A binder for this bacterial nuclear transport factor 2 family protein faced a chemically mixed site, where helix, strand and loop residues placed nonpolar side chains beside polar and charged ones. The problem was to cover the nonpolar surface without depriving the polar groups of water or another partner.

Target sequence: MQDAIAELEERLRQAMLASDVAALDELIADDLVFTLPTGALANKQMDLDAHRSGSEKLTAVKFLERQVQIYDKVAIVTVKTELAGTYEGENLTGTYRYTRVWAQPQGRWQIVAGHVSRVL

The starting design was a 69-residue minibinder: SGRPFTEEERIAARAYLYRAYFFLMPEGAEELEAILESGDAARLERFLRENGFTRVSPRLAEAVIDVAQ

All structures and binding effects described here came from prediction, and none was measured. The starting design could not be placed confidently on the target. Each candidate was made by mutating the best design so far and was compared with it.

## Candidate 1: Tyr21Glu and Phe23Leu

Two aromatic residues in the binder's first helix, neither with reliable contacts, were replaced through Tyr21Glu and Phe23Leu. The ranking was essentially unchanged, and the starting design was kept. Trading the rings for a carboxylate and a smaller aliphatic group left the binding mode unresolved.

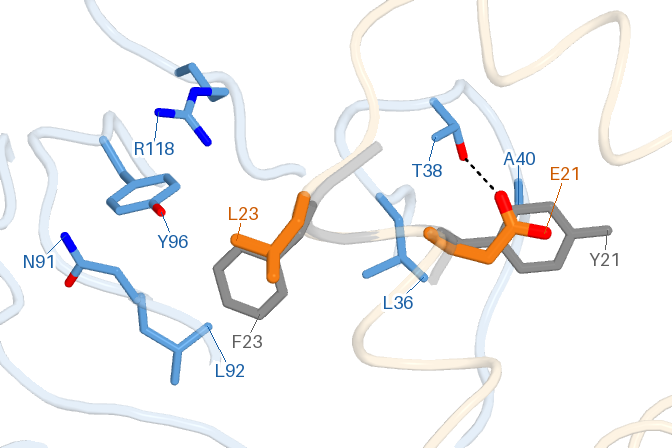
Tyr21Glu and Phe23Leu near target Leu36, Thr38 and Tyr96, with old side chains in gray, new ones in orange and target residues in blue. Here and below, any dashes link polar atoms that lie close in one sampled model; the text goes by what most predictions agree on, which may be fewer bonds.

## Candidate 2: Leu24Glu and Arg55Val

Leu24Glu added a negative charge to one binder loop, and Arg55Val removed a positive charge from another; neither original residue had a known partner. The pair underperformed in silico and was dropped. Placement remained uncertain, so contacts could not explain the decline.

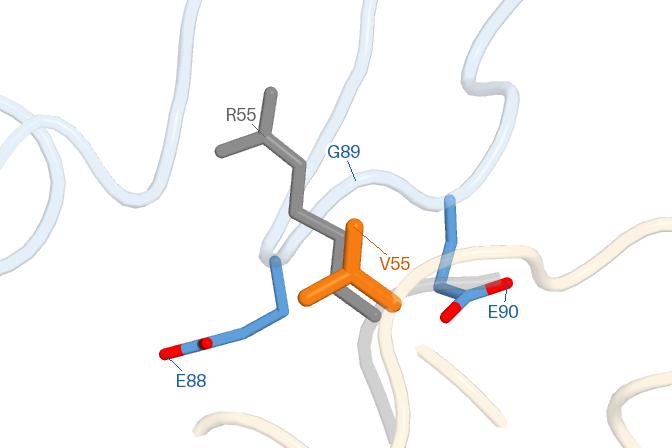
Arg55Val beside target Glu88, Gly89 and Glu90, with the old binder laid onto the new pose.

## Candidate 3: Ala41Pro

Ala41Pro put a conformationally restricted residue into the binder's third helix, where alanine had no assignable contacts. The calculation was indifferent, and the mutation was set aside. Proline alone did not settle the binder on the target.

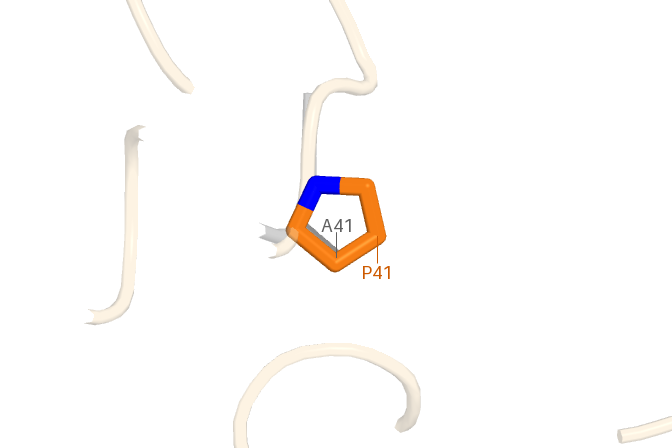
Ala41Pro, with the old binder laid onto the new pose and no target residue close enough to draw.

## Candidate 4: Ile11Asn and Arg14Lys

In the first helix, Ile11Asn exchanged a hydrocarbon for an amide, and Arg14Lys exchanged a guanidinium group for an amine. The original residues had no established contacts. This candidate ranked lower and was discarded. It too lacked a dependable orientation, leaving the cause unknown.

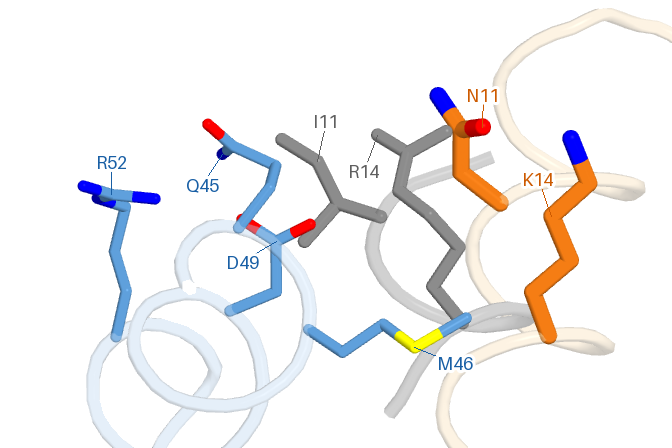
Ile11Asn and Arg14Lys near target Gln45, Met46, Asp49 and Arg52.

## Candidate 5: Tyr18Leu and Arg19Lys

Tyr18Leu removed an aromatic ring from the same helix, while Arg19Lys preserved the neighboring charge. The old partners were again undefined. Disfavored by the calculation, the pair was not kept. The smaller leucine may have offered less packing surface, but no trustworthy complex supported that inference.

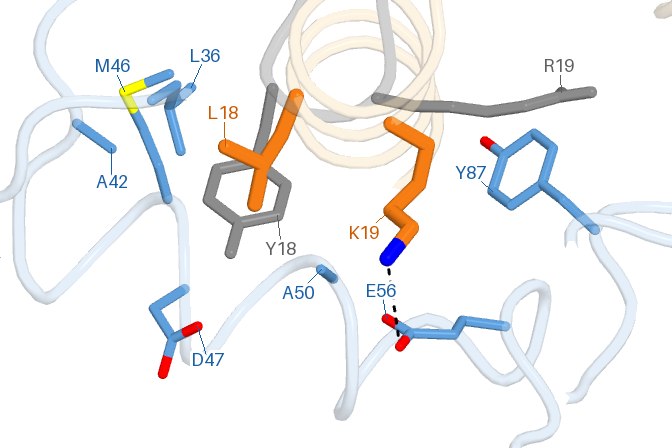
Tyr18Leu and Arg19Lys near target Leu36, Met46, Glu56 and Tyr87.

## Candidate 6: Ala12Glu, Tyr16Val and Ala41Pro

Ala12Glu and Tyr16Val in the first helix were combined with Ala41Pro in the third, all at positions without defined contacts. The modelled interface improved, and all three mutations were carried forward.

The binder could now be placed. Its Val16 grazed target Tyr87, Pro41 made no persistent contact, and Glu12 lay near the like-charged target Glu88. These contacts hardly explained the gain. Since proline alone had been neutral, the first-helix mutations probably contributed, perhaps by changing how that helix could lie.

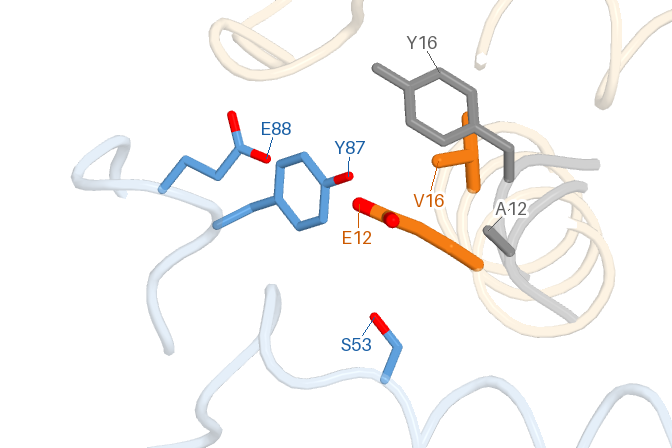
Tyr16Val and Ala12Glu near target Ser53, Tyr87 and Glu88.

## Candidate 7: Ile11Val

Ile11Val shortened a first-helix side chain that rested against target Asp49 and Arg52. The candidate ranked about level with the best design so far, which retained isoleucine. Valine still met Asp49 but no longer reached Arg52, suggesting that a branched nonpolar residue could give up that contact at little cost.

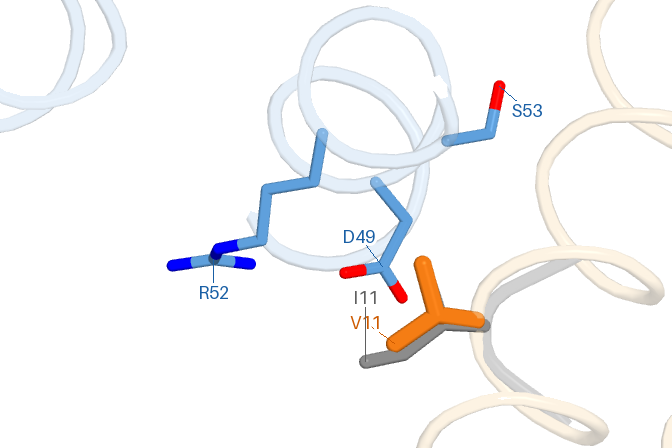
Ile11Val beside target Asp49, Arg52 and Ser53.

## Candidate 8: Phe22Trp and Met25Tyr

Phe22Trp enlarged a first-helix ring that lay against target Leu36, Pro37, Tyr96 and Val116, while its backbone hydrogen-bonded to target Arg118. Met25Tyr altered a loop residue that only brushed Arg118. The candidate ranked lower and was abandoned. It had no reliable placement; the indole may have been too bulky for the nonpolar patch, although the tyrosine could also have been responsible.

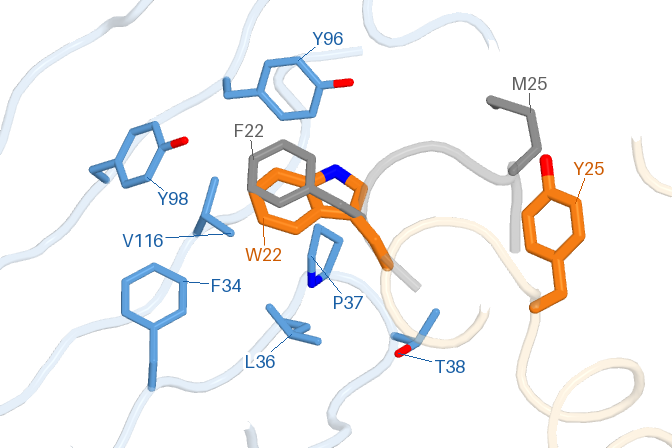
Phe22Trp and Met25Tyr near target Leu36, Pro37, Thr38, Tyr96 and Val116.

## Candidate 9: Arg55Leu

The binder's loop residue Arg55, which leaned on target Glu88, lost its charge through Arg55Leu. No appreciable change in rank followed, and arginine stayed. Leucine made the same packing contact, so this position apparently relied more on its aliphatic surface than on charge.

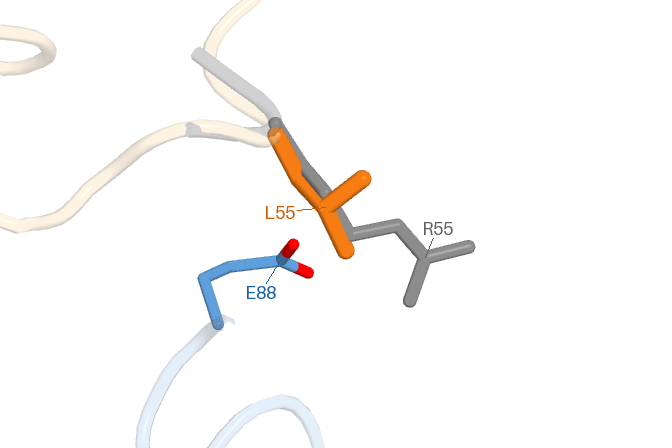
Arg55Leu beside target Glu88.

## Candidate 10: Met25Arg and Glu33Arg

Met25Arg replaced the loop methionine that skimmed target Arg118, and Glu33Arg reversed a second-helix charge with no stable target contact. Together they outperformed the best design so far in silico and were adopted.

Neither arginine engaged the target consistently. Elsewhere, binder Arg14 gained packing against target Met46, and binder Tyr21 formed a backbone-to-backbone hydrogen bond with target Thr38. The benefit was plausibly indirect, through better seating of the first helix, and could not be assigned to either mutation.

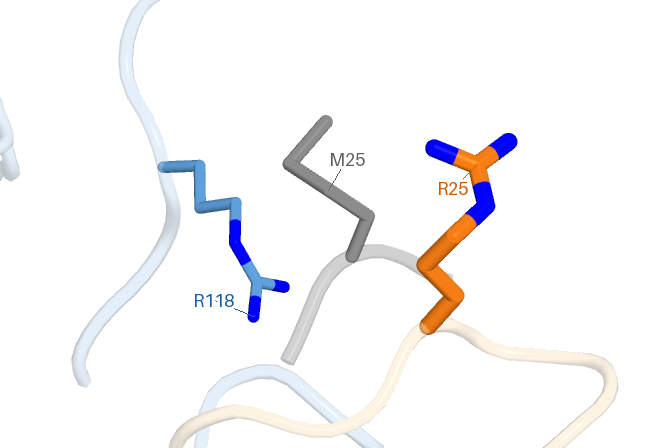
Met25Arg near target Arg118.

## Candidate 11: Leu17Met and Phe23Met

Leu17Met and Phe23Met put flexible side chains into the first helix, where leucine had lightly touched target Met46 and phenylalanine had rested on target Leu92. The modelled interface deteriorated sharply, and both were rejected.

Met17 made no steady contact, while Met23 kept Leu92 and added a backbone hydrogen bond to target Arg118. However, the newly gained contacts of binder Arg14 and Tyr21 disappeared, as did a backbone hydrogen bond from binder Thr54 to target Glu88. Binder Glu12 also approached Glu88 again. Such scattered changes suggested that the binder had shifted.

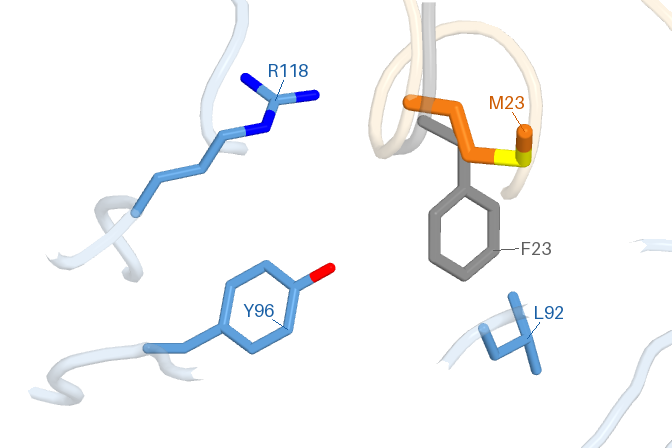
Phe23Met near target Leu92, Tyr96 and Arg118.

## Candidate 12: Ile11Tyr and Phe23Leu

Ile11Tyr placed a large ring where isoleucine met target Asp49 and Arg52, and Phe23Leu removed the ring lying on target Leu92. This candidate ranked far lower and was not retained. Its position on the target became uncertain. Tyrosine may have crowded a site where compact isoleucine and valine had fitted, but its effect was not separated from that of Leu23.

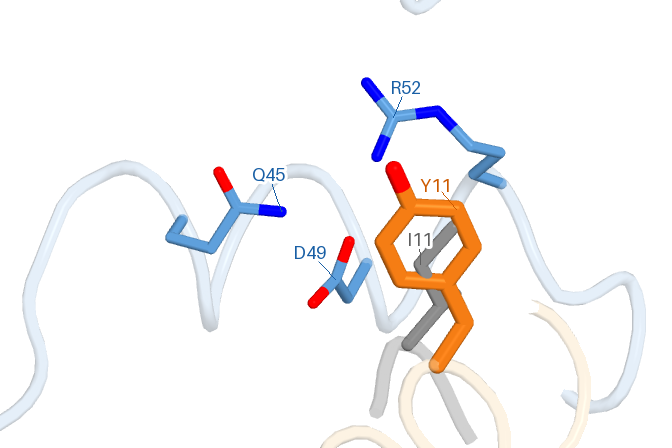
Ile11Tyr near target Gln45, Asp49 and Arg52.

## Candidate 13: Arg10Glu

Arg10Glu reversed the charge of a first-helix residue in marginal contact with target Asp49. The calculation favored it, and it joined the best design so far.

Glu10 remained just as peripheral, while binder Phe22 gained packing against target Leu36. Local charge did not explain the result, since glutamate should repel aspartate. An effect within the binder was possible, because an acidic residue near a helix's amino terminus can stabilize it.

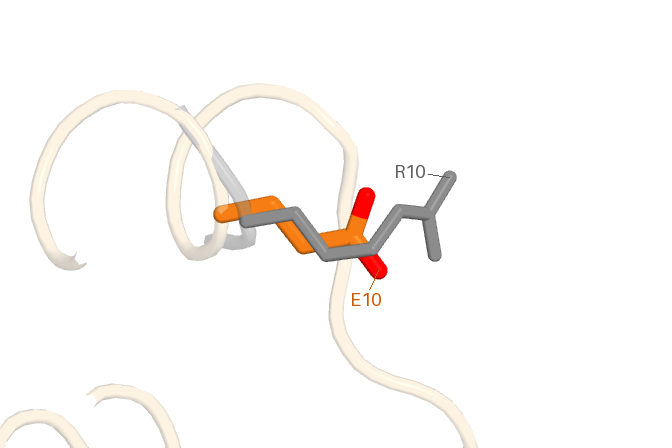
Arg10Glu, with no target residue close enough to draw.

## Candidate 14: Ile11Asn and Thr54Lys

Ile11Asn made polar a residue that now contacted target Asp49, Arg52 and Ser53. Thr54Lys replaced a loop threonine that hydrogen-bonded to target Glu88 through both backbone and side chain. The pair underperformed badly in silico and was discarded.

Asn11 retained only Asp49, and Lys54 exchanged the Glu88 bonds for a salt bridge with target Glu90. New hydrogen bonds joined binder Tyr18 to target Asp47, and binder Arg19 to target Ser53 and the Ala50 backbone. Meanwhile, binder Tyr21 lost its bonds to target Thr38, and binder Phe22 left target Leu36. The new polar contacts apparently could not compensate for these losses.

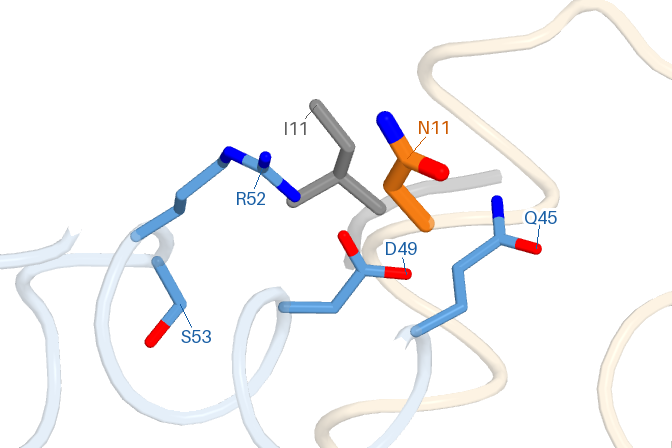
Ile11Asn near target Gln45, Asp49, Arg52 and Ser53.

## Candidate 15: Arg14Gln, Arg19Ile and Phe22Gln

Arg14Gln, Arg19Ile and Phe22Gln altered three first-helix contacts. Arg14 had lain along target Gln45, Met46 and Asp49, forming a salt bridge with the last; Arg19 had rested on target Tyr87; and Phe22 had covered target Leu36, Pro37, Tyr96 and Val116. The calculation strongly disfavored the combination, which was dropped. No credible binding mode remained. Removing an ion pair and presenting an amide to a nonpolar patch were both plausible causes.

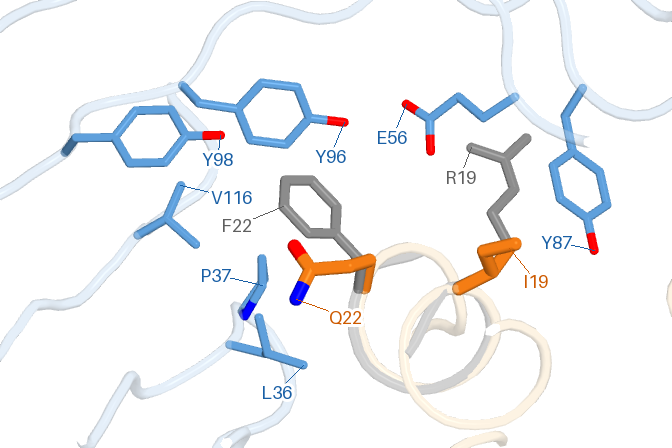
Phe22Gln and Arg19Ile near target Leu36, Pro37, Tyr87 and Tyr96, with the variant laid onto the earlier design's pose.

## Candidate 16: Phe23Val and Ala29Met

Phe23Val shrank a first-helix residue that by now only grazed target Tyr96 and Arg118. Ala29Met lengthened a second-helix residue touching target Thr38. The modelled interface improved greatly, and both mutations were kept.

Val23 had no lasting target contact, Met29 still rested on Thr38, and binder Tyr21 gained packing against target Leu36 and Met46. Removing a little-used ring may have let the helix settle, or methionine may have supported it better; neither mutation was tested alone.

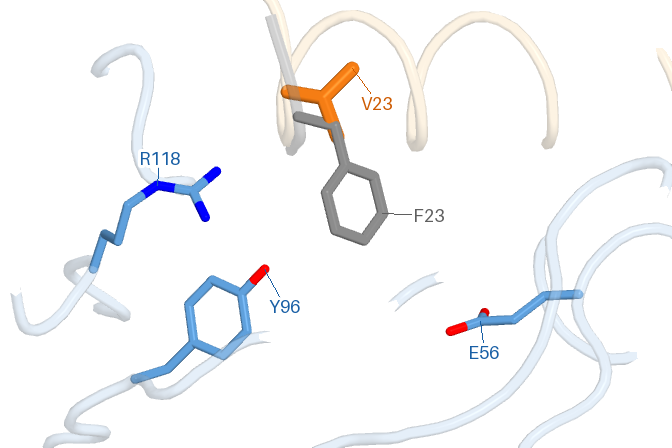
Phe23Val near target Glu56, Tyr96 and Arg118.

## Candidate 17: Phe22Tyr

Phe22Tyr added a hydroxyl to the ring seated against target Leu36, Pro37, Tyr96 and Val116. The candidate ranked lower, so phenylalanine remained. Tyrosine preserved that packing and added a hydrogen bond to target Tyr98 and a backbone bond to target Arg118. The cost of removing water from the hydroxyl, or of accommodating it, may have outweighed these bonds.

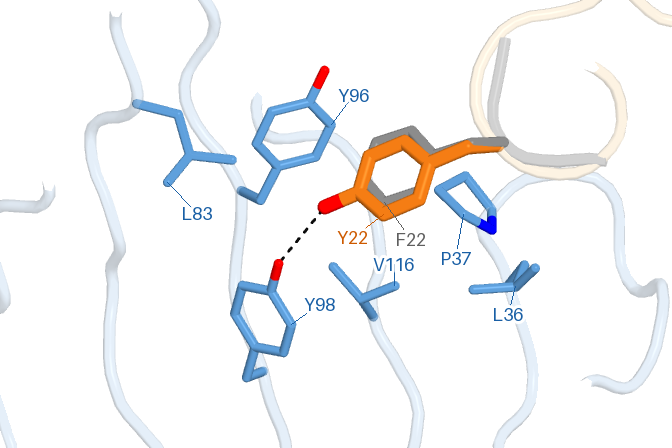
Phe22Tyr among target Leu36, Pro37, Tyr96, Tyr98 and Val116.

## Candidate 18: Tyr18Glu and Leu24Met

Tyr18Glu replaced a first-helix ring nestled against target Leu36, Ala42, Met46, Asp47 and Ala50. Leu24Met changed a loop residue in faint contact with target Thr38. The result ranked much lower and was rejected. The binder could no longer be positioned with confidence. Glutamate was the likelier cause, since it removed broad aromatic packing and would bring a negative charge toward Asp47, though it was not tested alone.

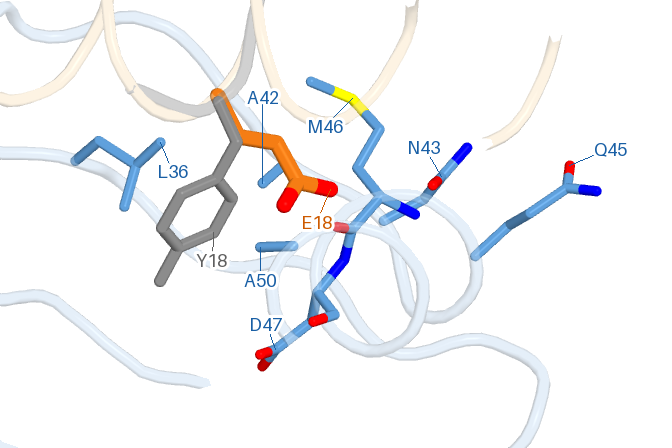
Tyr18Glu near target Leu36, Ala42, Met46, Asp47 and Ala50, with the variant laid onto the earlier design's pose.

## The resulting design and the preferences of the site

Candidate 16 was the best design overall, ranking far above the start with a confidently predicted interface. It carried Arg10Glu, Ala12Glu, Tyr16Val, Phe23Val, Met25Arg, Ala29Met, Glu33Arg and Ala41Pro.

Final sequence: SGRPFTEEEEIEARAVLYRAYFVLRPEGMEELRAILESGDPARLERFLRENGFTRVSPRLAEAVIDVAQ

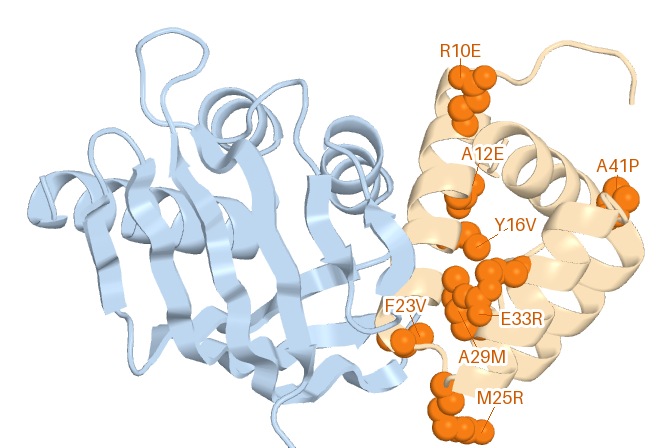
The final complex, with the target in pale blue, the binder in pale orange and side chains differing from the start as orange spheres.

The predictions favored a binder whose first helix carried most of the interface. Its nonpolar core comprised Tyr18 against target Leu36, Ala42, Met46, Asp47 and Ala50; Tyr21 against target Leu36, Ala40 and Met46, with backbone bonds to Thr38; and Phe22 against target Leu36, Pro37, Tyr96 and Val116. Plain phenylalanine was preferred to tyrosine at binder position 22, and position 11 accepted compact, branched nonpolar residues beside target Asp49.

Around this core, binder Arg14 supplied a positive charge for target Asp49, Arg19 and Phe53 flanked target Tyr87, and Met29 covered target Thr38. Binder Thr54 offered a small hydrogen-bonding side chain to target Glu88. Binder Arg55 also contacted Glu88 and hydrogen-bonded to target Ser55, although leucine had been tolerated there earlier.

The calculations argued against polar or bulkier residues at binder positions 11 and 22, against losing the ring at 18, and against new polar bonds bought at the expense of core packing, though much of this evidence came from combined mutations. They favored keeping these anchors and varying their neighbors, where the gains appeared to come from better seating of residues already present.